Student: Which surface of this thioredoxin, from Opitutaceae, does the nanobody cover?

Target: MESTSSLVSHATVADFASVALDASADRLVLVDFWAGWCGPCKAMSPVLDEIASTHPDTVKVVKVDVDSEQKLALDHGIRALPTLLLIKDRAVVKQLVGLQSAAAISEAVAAA

Starting nanobody: EVQLVESGGGLVQAGGSLRLSCVASGIDISDGIMAWYRQPPGNERDWVATIHRFLTAYADSVKGRFTVSRDNAKNTLYLQMNSLEPEDTATYYCWDNDNDIWGQGTLVTVSS

Here is the predicted structure of the unmutated complex.
Amino acid sequence: MESTSSLVSHATVADFASVALDASADRLVLVDFWAGWCGPCKAMSPVLDEIASTHPDTVKVVKVDVDSEQKLALDHGIRALPTLLLIKDRAVVKQLVGLQSAAAISEAVAAA
Amino acid sequence: EVQLVESGGGLVQAGGSLRLSCVASGIDISDGIMAWYRQPPGNERDWVATIHRFLTAYADSVKGRFTVSRDNAKNTLYLQMNSLEPEDTATYYCWDNDNDIWGQGTLVTVSS
């Protein structure tokens, strides 16, 4: 049974491998590194949610709150927010740094 | 007794660079949320950039051109501004989010 929560997940260091890496075998996983103090992050969040909901068989969004999950951010070399990682078959295939338009994200998804 | 003092502003030609400093006294800014804002002549203060620990976020208008950083040994916040444009003309303020303290500002004027 697929639900909205399975299309958009919030990851921790404990479950990242499952919700993002393992899931990337079946769908392109968009990992959104964000923080509550980051205005552009708030602007990008609904764009990502819509992409996941309109492409549920091919795209999953995983969100990482970097204030809670500093180790995940460090392990992936994240320095600027927002940062979007596109993961396929357990590998990062694209990194987008900073606020991205719906068109830019869609283009990156299509090319992946 | 708690102060933030900005410096480094001045007149610069378009395309040039400046580095702003914000020296904190009476508080330790090492792990806090610190930000730069700017107030163009006759306008409201606009957010420019935020730093929290190793993480940063930037307004879309300055991303790729400005870099916020912090020197913990000197208790100083920096804003490196490259590829300056006339639209960057403003008084620049540093802000300690955690304590809600503002500096007095430093004027940057970018001539064409």

Tutor: It covers target Trp37, Cys38 and Pro40, the stretch from Val66 to Leu81, and the loop around Leu99, mainly using CDR2. Numbering is sequential along each chain, with no antibody scheme. The structures are models and the binding effects are estimates, none tested by experiment. Each variant is compared with the parent, the best design so far.

Student: Binder His52, in CDR2, lies against target Trp37 and hydrogen-bonds to it and to Asp67. Verdict on His52Lys?

Tutor: Predicted to be highly beneficial, so it becomes the parent. Lys52 still rests on Trp37 and forms a salt bridge with Asp67. Lysine probably suits both neighbors, offering a hydrocarbon stem to the ring and a positive tip to the carboxylate.

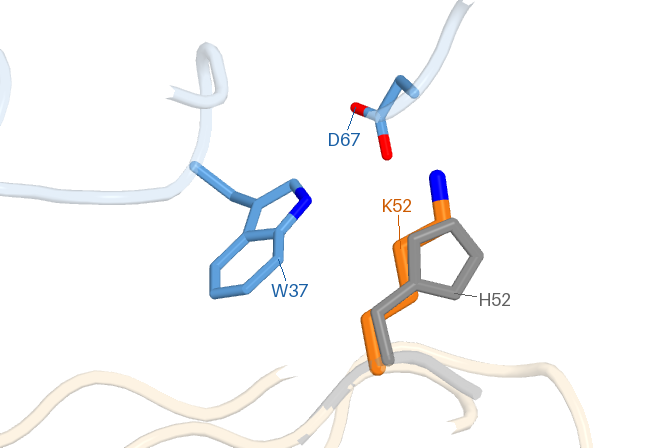
His52Lys beside target Trp37 and Asp67, with the old side chain gray, the new one orange and target residues blue. Each close-up shows one of several predicted models, with close polar atoms joined by dashes; the text goes by what most predictions agree on, which may be fewer bonds.

Student: Besides Lys52, CDR2 has Thr56, hydrogen-bonded to the backbone of target Arg79 and Leu81, and Ala57, touching Cys38. Does Lys52Tyr+Thr56Asp+Ala57Tyr bind more tightly?

Tutor: No, predicted binding is much weaker, and there is no reliable pose. Losing the positive charge or crowding the site with two rings could be responsible, but the mutations cannot be separated.

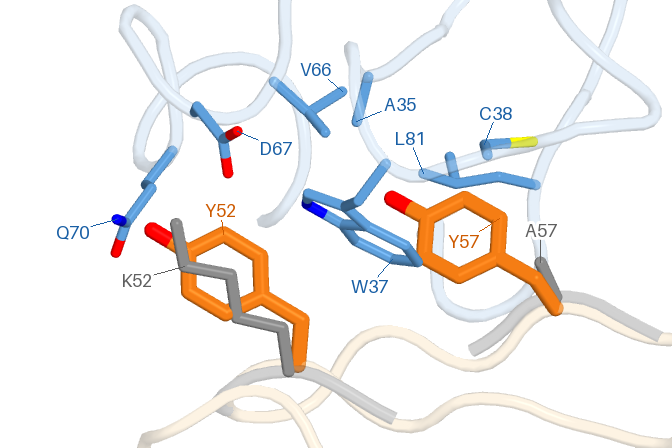
Ala57Tyr and Lys52Tyr, laid onto the parent's pose, near target Trp37, Cys38 and Asp67.

Student: Binder Leu55, in CDR2, contacts target Trp37, Val66, Ile78, Arg79 and Leu81. Would binding suffer with Leu55Phe?

Tutor: No, it is predicted to improve, and Phe55 is carried forward. It keeps those contacts and adds Gln70, Ala73 and Leu74, suggesting that the ring fills this largely hydrophobic pocket better. Binder Lys52 also settles against Asp67, while Phe54 loses Ala73 and Thr56 loses one hydrogen bond to Arg79.

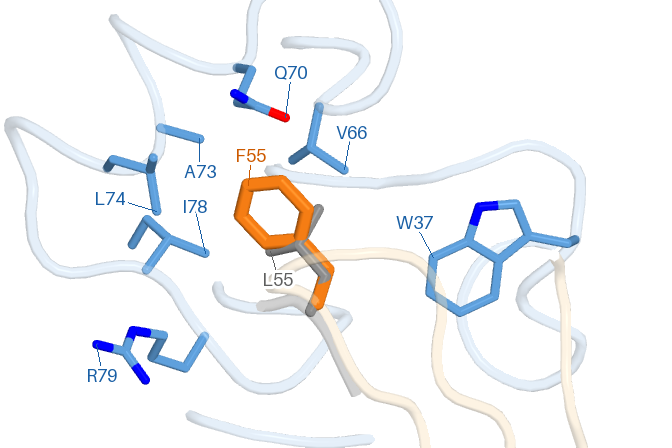
Leu55Phe among target Trp37, Val66, Gln70, Ala73, Leu74, Ile78 and Arg79.

Student: Binder Asp31 in CDR1 and Asn99 in CDR3 have no lasting target contacts, while Lys52 pairs with Asp67. Is Asp31Asn+Lys52Arg+Asn99His deleterious?

Tutor: Yes, severely so in the prediction, which yields no dependable pose. Position 52 is the natural suspect, being the only one at the interface, but this variant does not isolate it.

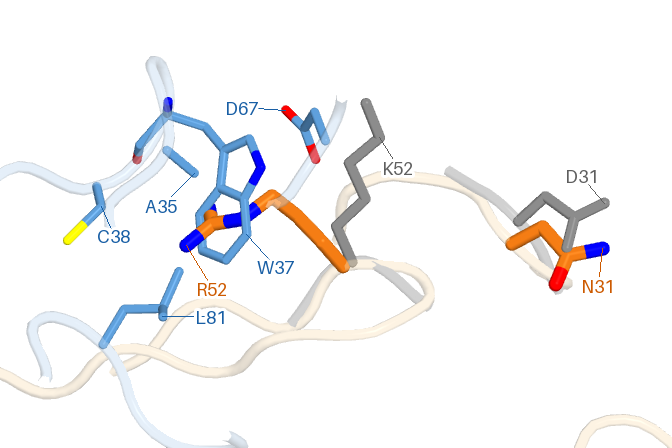
Lys52Arg and Asp31Asn, laid onto the parent's pose, with target Trp37, Cys38 and Asp67.

Student: In CDR2, Phe54 touches target Gln70 and Leu74, Phe55 occupies the pocket, and Ala57 meets Cys38. Is Phe54Leu+Phe55Leu+Ala57Ile a gain or a loss?

Tutor: Seemingly a large loss, with the model unable to place the binder confidently. It undoes the favorable Leu55Phe, though the other two mutations may contribute.

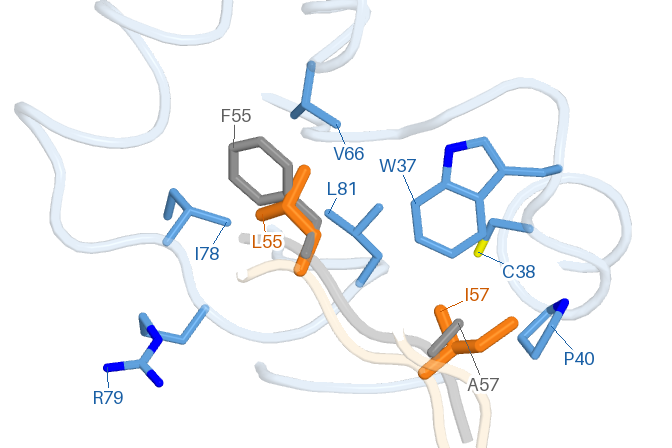
Phe55Leu and Ala57Ile near target Trp37, Cys38, Val66, Ile78 and Leu81.

Student: Binder Arg53 hydrogen-bonds to target Gln70, between Lys52 on Trp37 and Asp67 and Phe54 on Gln70 and Leu74. Verdict on Lys52Arg+Arg53Leu+Phe54Gln?

Tutor: Neutral by prediction, so the parent stays. Arg52 keeps both the Trp37 contact and the salt bridge, Leu53 leans on Gln70, and Gln54 touches Leu74. In this combination, neither the hydrogen bond at 53 nor the ring at 54 appears essential.

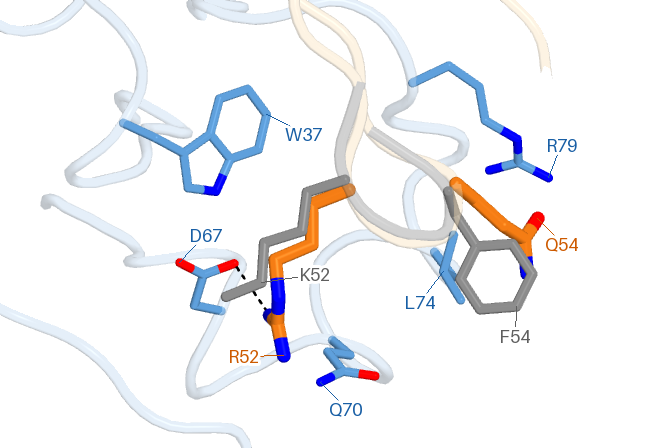
Lys52Arg and Phe54Gln with target Trp37, Asp67, Gln70 and Leu74.

Student: Binder Asn99, in CDR3, makes no stable contact. Does Asn99Tyr bind more tightly than the parent?

Tutor: No, computed binding is essentially unchanged. Tyrosine finds no steady partner either, presumably because the target is out of reach.

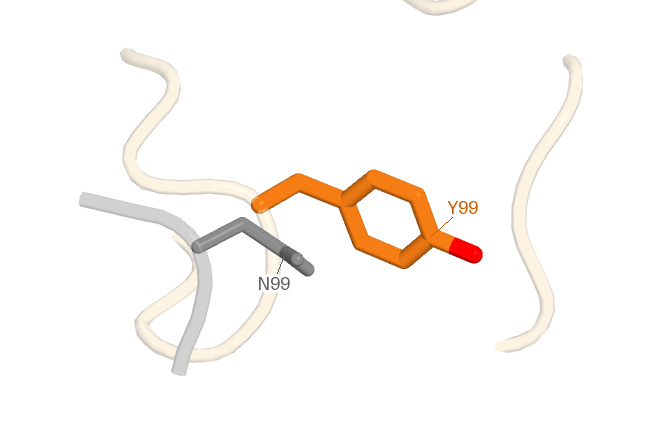
Asn99Tyr, with no target residue close enough to be drawn.

Student: Binder Met34, in CDR1, has no regular target contact; Arg53 bonds to Gln70, and Phe54 lies on Gln70 and Leu74. Would Met34Val+Arg53Leu+Phe54Gln make binding suffer?

Tutor: No, it is expected to hold steady. Val34 stays off the interface, Leu53 only grazes Gln70, and Gln54 retains Leu74. Again, positions 53 and 54 look tolerant.

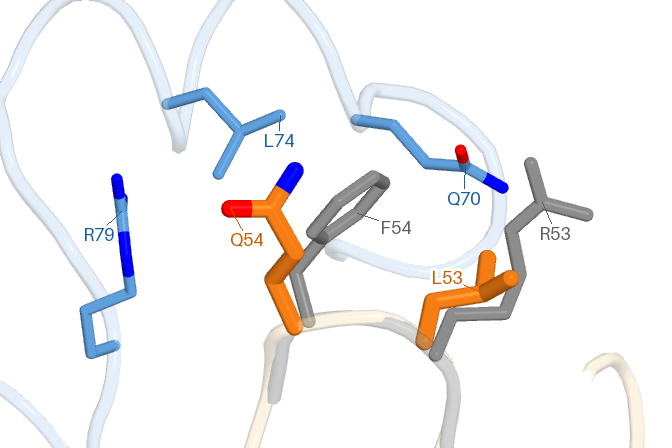
Phe54Gln and Arg53Leu beside target Gln70, Leu74 and Arg79.

Student: Is Arg53Gly deleterious, given the binder arginine's hydrogen bond to target Gln70?

Tutor: No, it is predicted to be neutral, and the parent keeps Arg53. Glycine makes no lasting contact, so that bond seems worth little, perhaps because water can satisfy both polar groups about as well.

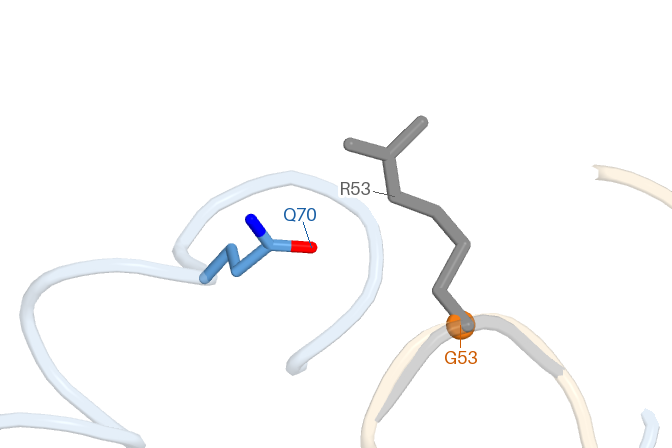
Arg53Gly next to target Gln70.

Student: Binder Lys52 rests on target Trp37 and pairs with Asp67. Is Lys52Pro a gain or a loss?

Tutor: A heavy predicted loss, with no trustworthy pose. Proline cannot form the salt bridge, and its restricted backbone may also distort CDR2.

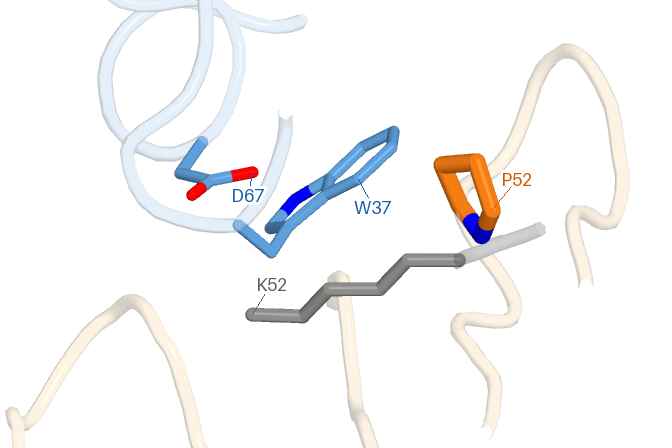
Lys52Pro near target Trp37 and Asp67.

Student: Binder Tyr58, at the end of CDR2, just brushes target Pro40, Ala80 and Leu81. Verdict on Tyr58Leu?

Tutor: Neutral in the model. Leucine only skims Pro40, and the lost contacts were probably too faint to matter.

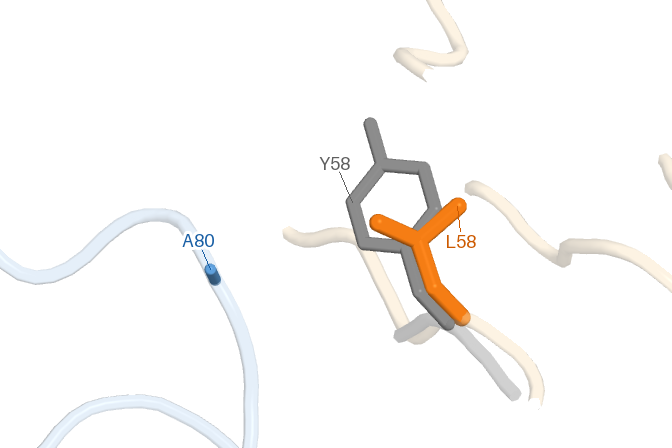
Tyr58Leu beside target Ala80.

Student: Does Lys52Phe bind more tightly, with a ring replacing the binder lysine against target Trp37 and Asp67?

Tutor: No, modeled binding is far weaker. Phe52 touches both residues but has no charge for the salt bridge, and binder Arg53 and Phe54 lose Gln70. Packing alone seems insufficient beside a carboxylate.

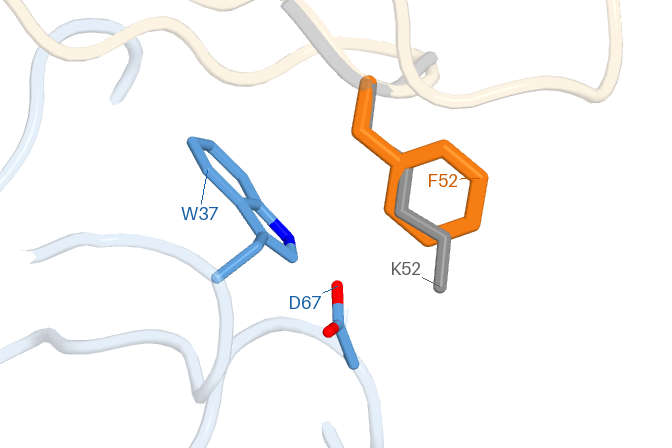
Lys52Phe with target Trp37 and Asp67.

Student: Binder Ile33, in CDR1, touches target Trp37, Phe55 fills the pocket, and Tyr58 grazes Pro40, Ala80 and Leu81. Would binding suffer with Ile33Val+Phe55Leu+Tyr58Phe?

Tutor: Yes, it is predicted to suffer greatly. Val33 loses Trp37, Leu55 gives up Gln70, Ala73 and Leu74, and Phe58 remains marginal, although binder Phe54 regains Ala73. A less completely filled pocket is a plausible cause, but the three mutations come together.

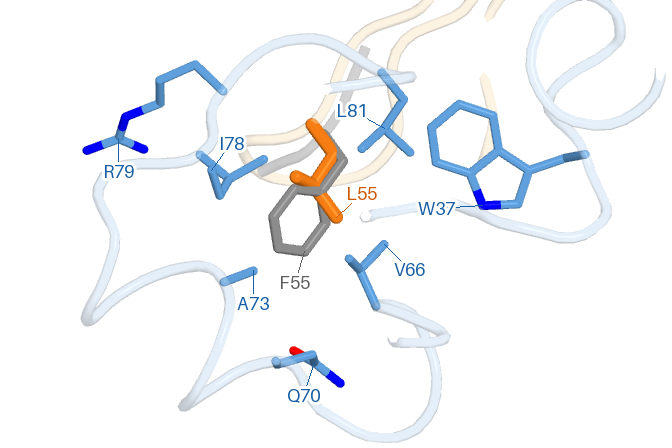
Phe55Leu among target Trp37, Val66, Gln70, Ala73, Ile78 and Leu81.

Student: Binder Lys52 has both the Trp37 contact and the Asp67 salt bridge. Is Lys52Arg deleterious on its own?

Tutor: Yes, strongly, according to the prediction. Arg52 keeps the salt bridge but leaves Trp37. It retained both in the neutral variant with Leu53 and Gln54, so the position may need charge and packing together, with arginine's fit depending on its neighbors.

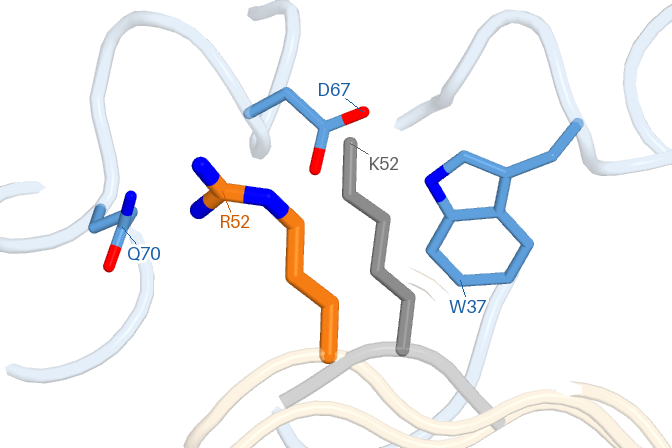
Lys52Arg near target Trp37, Asp67 and Gln70.

Student: Binder Ile33 lies against target Trp37. Is Ile33Val alone a gain or a loss?

Tutor: Seemingly neither; the prediction is a wash. Here valine still reaches Trp37, so this mutation by itself is unlikely to explain the drop with Ile33Val+Phe55Leu+Tyr58Phe.

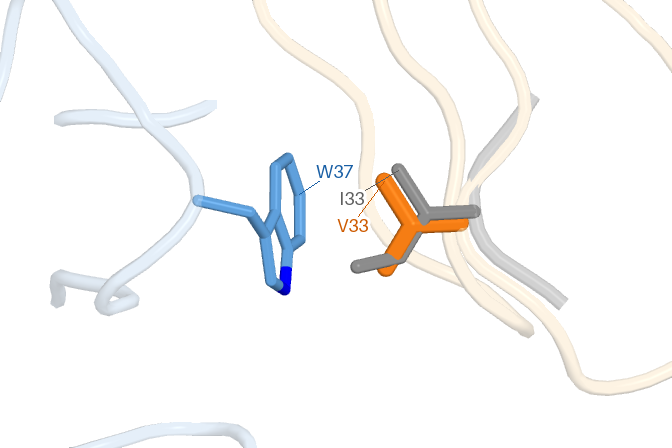
Ile33Val beside target Trp37.

Student: Binder Ile33 touches Trp37, Arg53 bonds to Gln70, and Asn97, in CDR3, has no persistent contact. Verdict on Ile33Leu+Arg53Gly+Asn97Lys?

Tutor: Predicted to be beneficial, and all three enter the parent. Leu33 stays on Trp37, while Gly53 and Lys97 have no steady partners. Binder Lys52 packs less against Asp67 but keeps its salt bridge. These contacts do not explain the gain. Arg53Gly was neutral alone, and no single mutation can be credited.

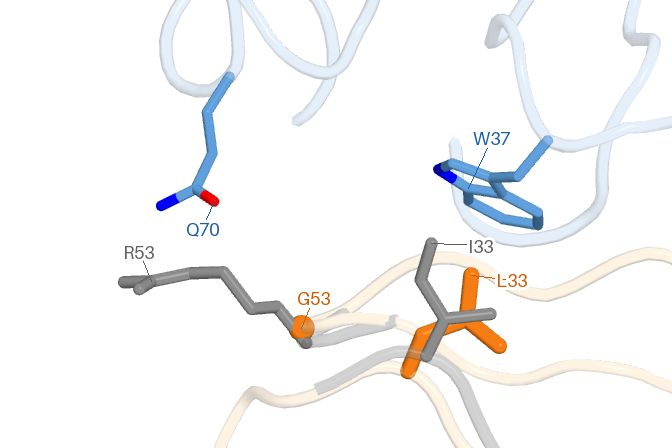
Ile33Leu and Arg53Gly with target Trp37 and Gln70.

Student: Binder Phe55 sits in the pocket, reaching target Gln70, Ala73 and Leu74. Does Phe55Tyr bind more tightly?

Tutor: No, it is expected to bind much more weakly. Tyr55 gains a hydrogen bond to the Gln70 backbone but no longer packs against Gln70 or Leu74. Accommodating and desolvating the hydroxyl probably costs more than the bond repays.

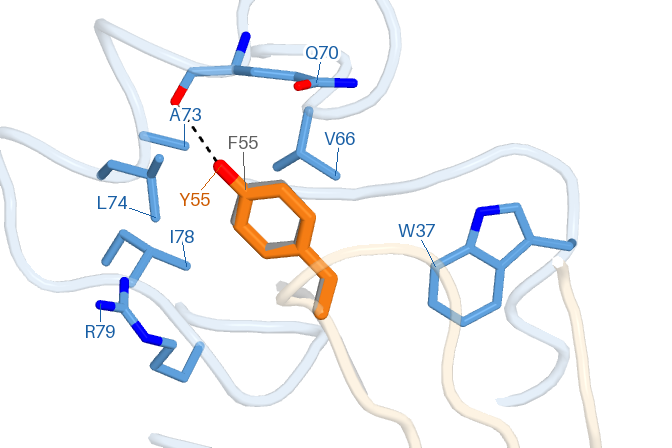
Phe55Tyr among target Trp37, Val66, Gln70, Ala73, Leu74 and Ile78.

Student: Which design comes out best?

Tutor: The one carrying Ile33Leu+His52Lys+Arg53Gly+Leu55Phe+Asn97Lys. It has a confidently modeled interface and is predicted to bind far better than the start.

Final nanobody: EVQLVESGGGLVQAGGSLRLSCVASGIDISDGLMAWYRQPPGNERDWVATIKGFFTAYADSVKGRFTVSRDNAKNTLYLQMNSLEPEDTATYYCWDKDNDIWGQGTLVTVSS

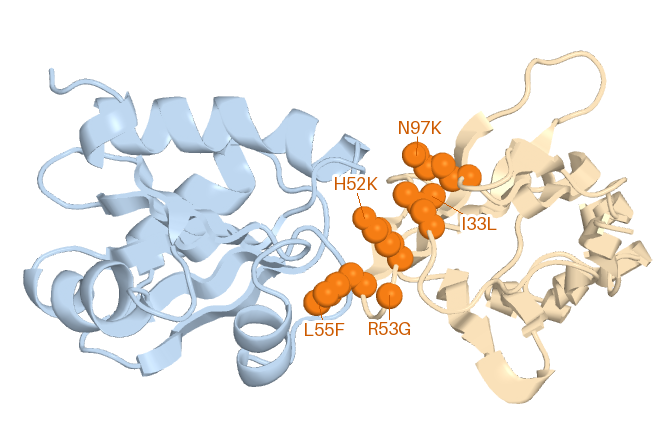
The final complex, with the target pale blue, the binder pale orange and side chains that differ from the start as orange spheres.

Student: So what does this target want from a binder?

Tutor: The predictions favor two anchors in CDR2. One is lysine at 52, lying on target Trp37 while pairing with Asp67. The other is phenylalanine at 55, filling the pocket lined by Trp37, Val66, Ala73, Leu74, Ile78 and Leu81.

Around them, binder Thr50 and an aliphatic residue at 33 cover Trp37, Thr56 pairs backbone to backbone with Arg79 and Leu81, and Ala57 meets Cys38. In the framework, Trp47 rests on Pro40 and Lys63 bonds to the Leu99 backbone. Binder positions 53, 54 and 58 appear more forgiving. Larger residues at 57 occur only in poorly scoring combinations, so their own effect is unknown.

The predictions argue against proline, phenylalanine or a lone switch to arginine at 52, and against the smaller leucine or more polar tyrosine at 55.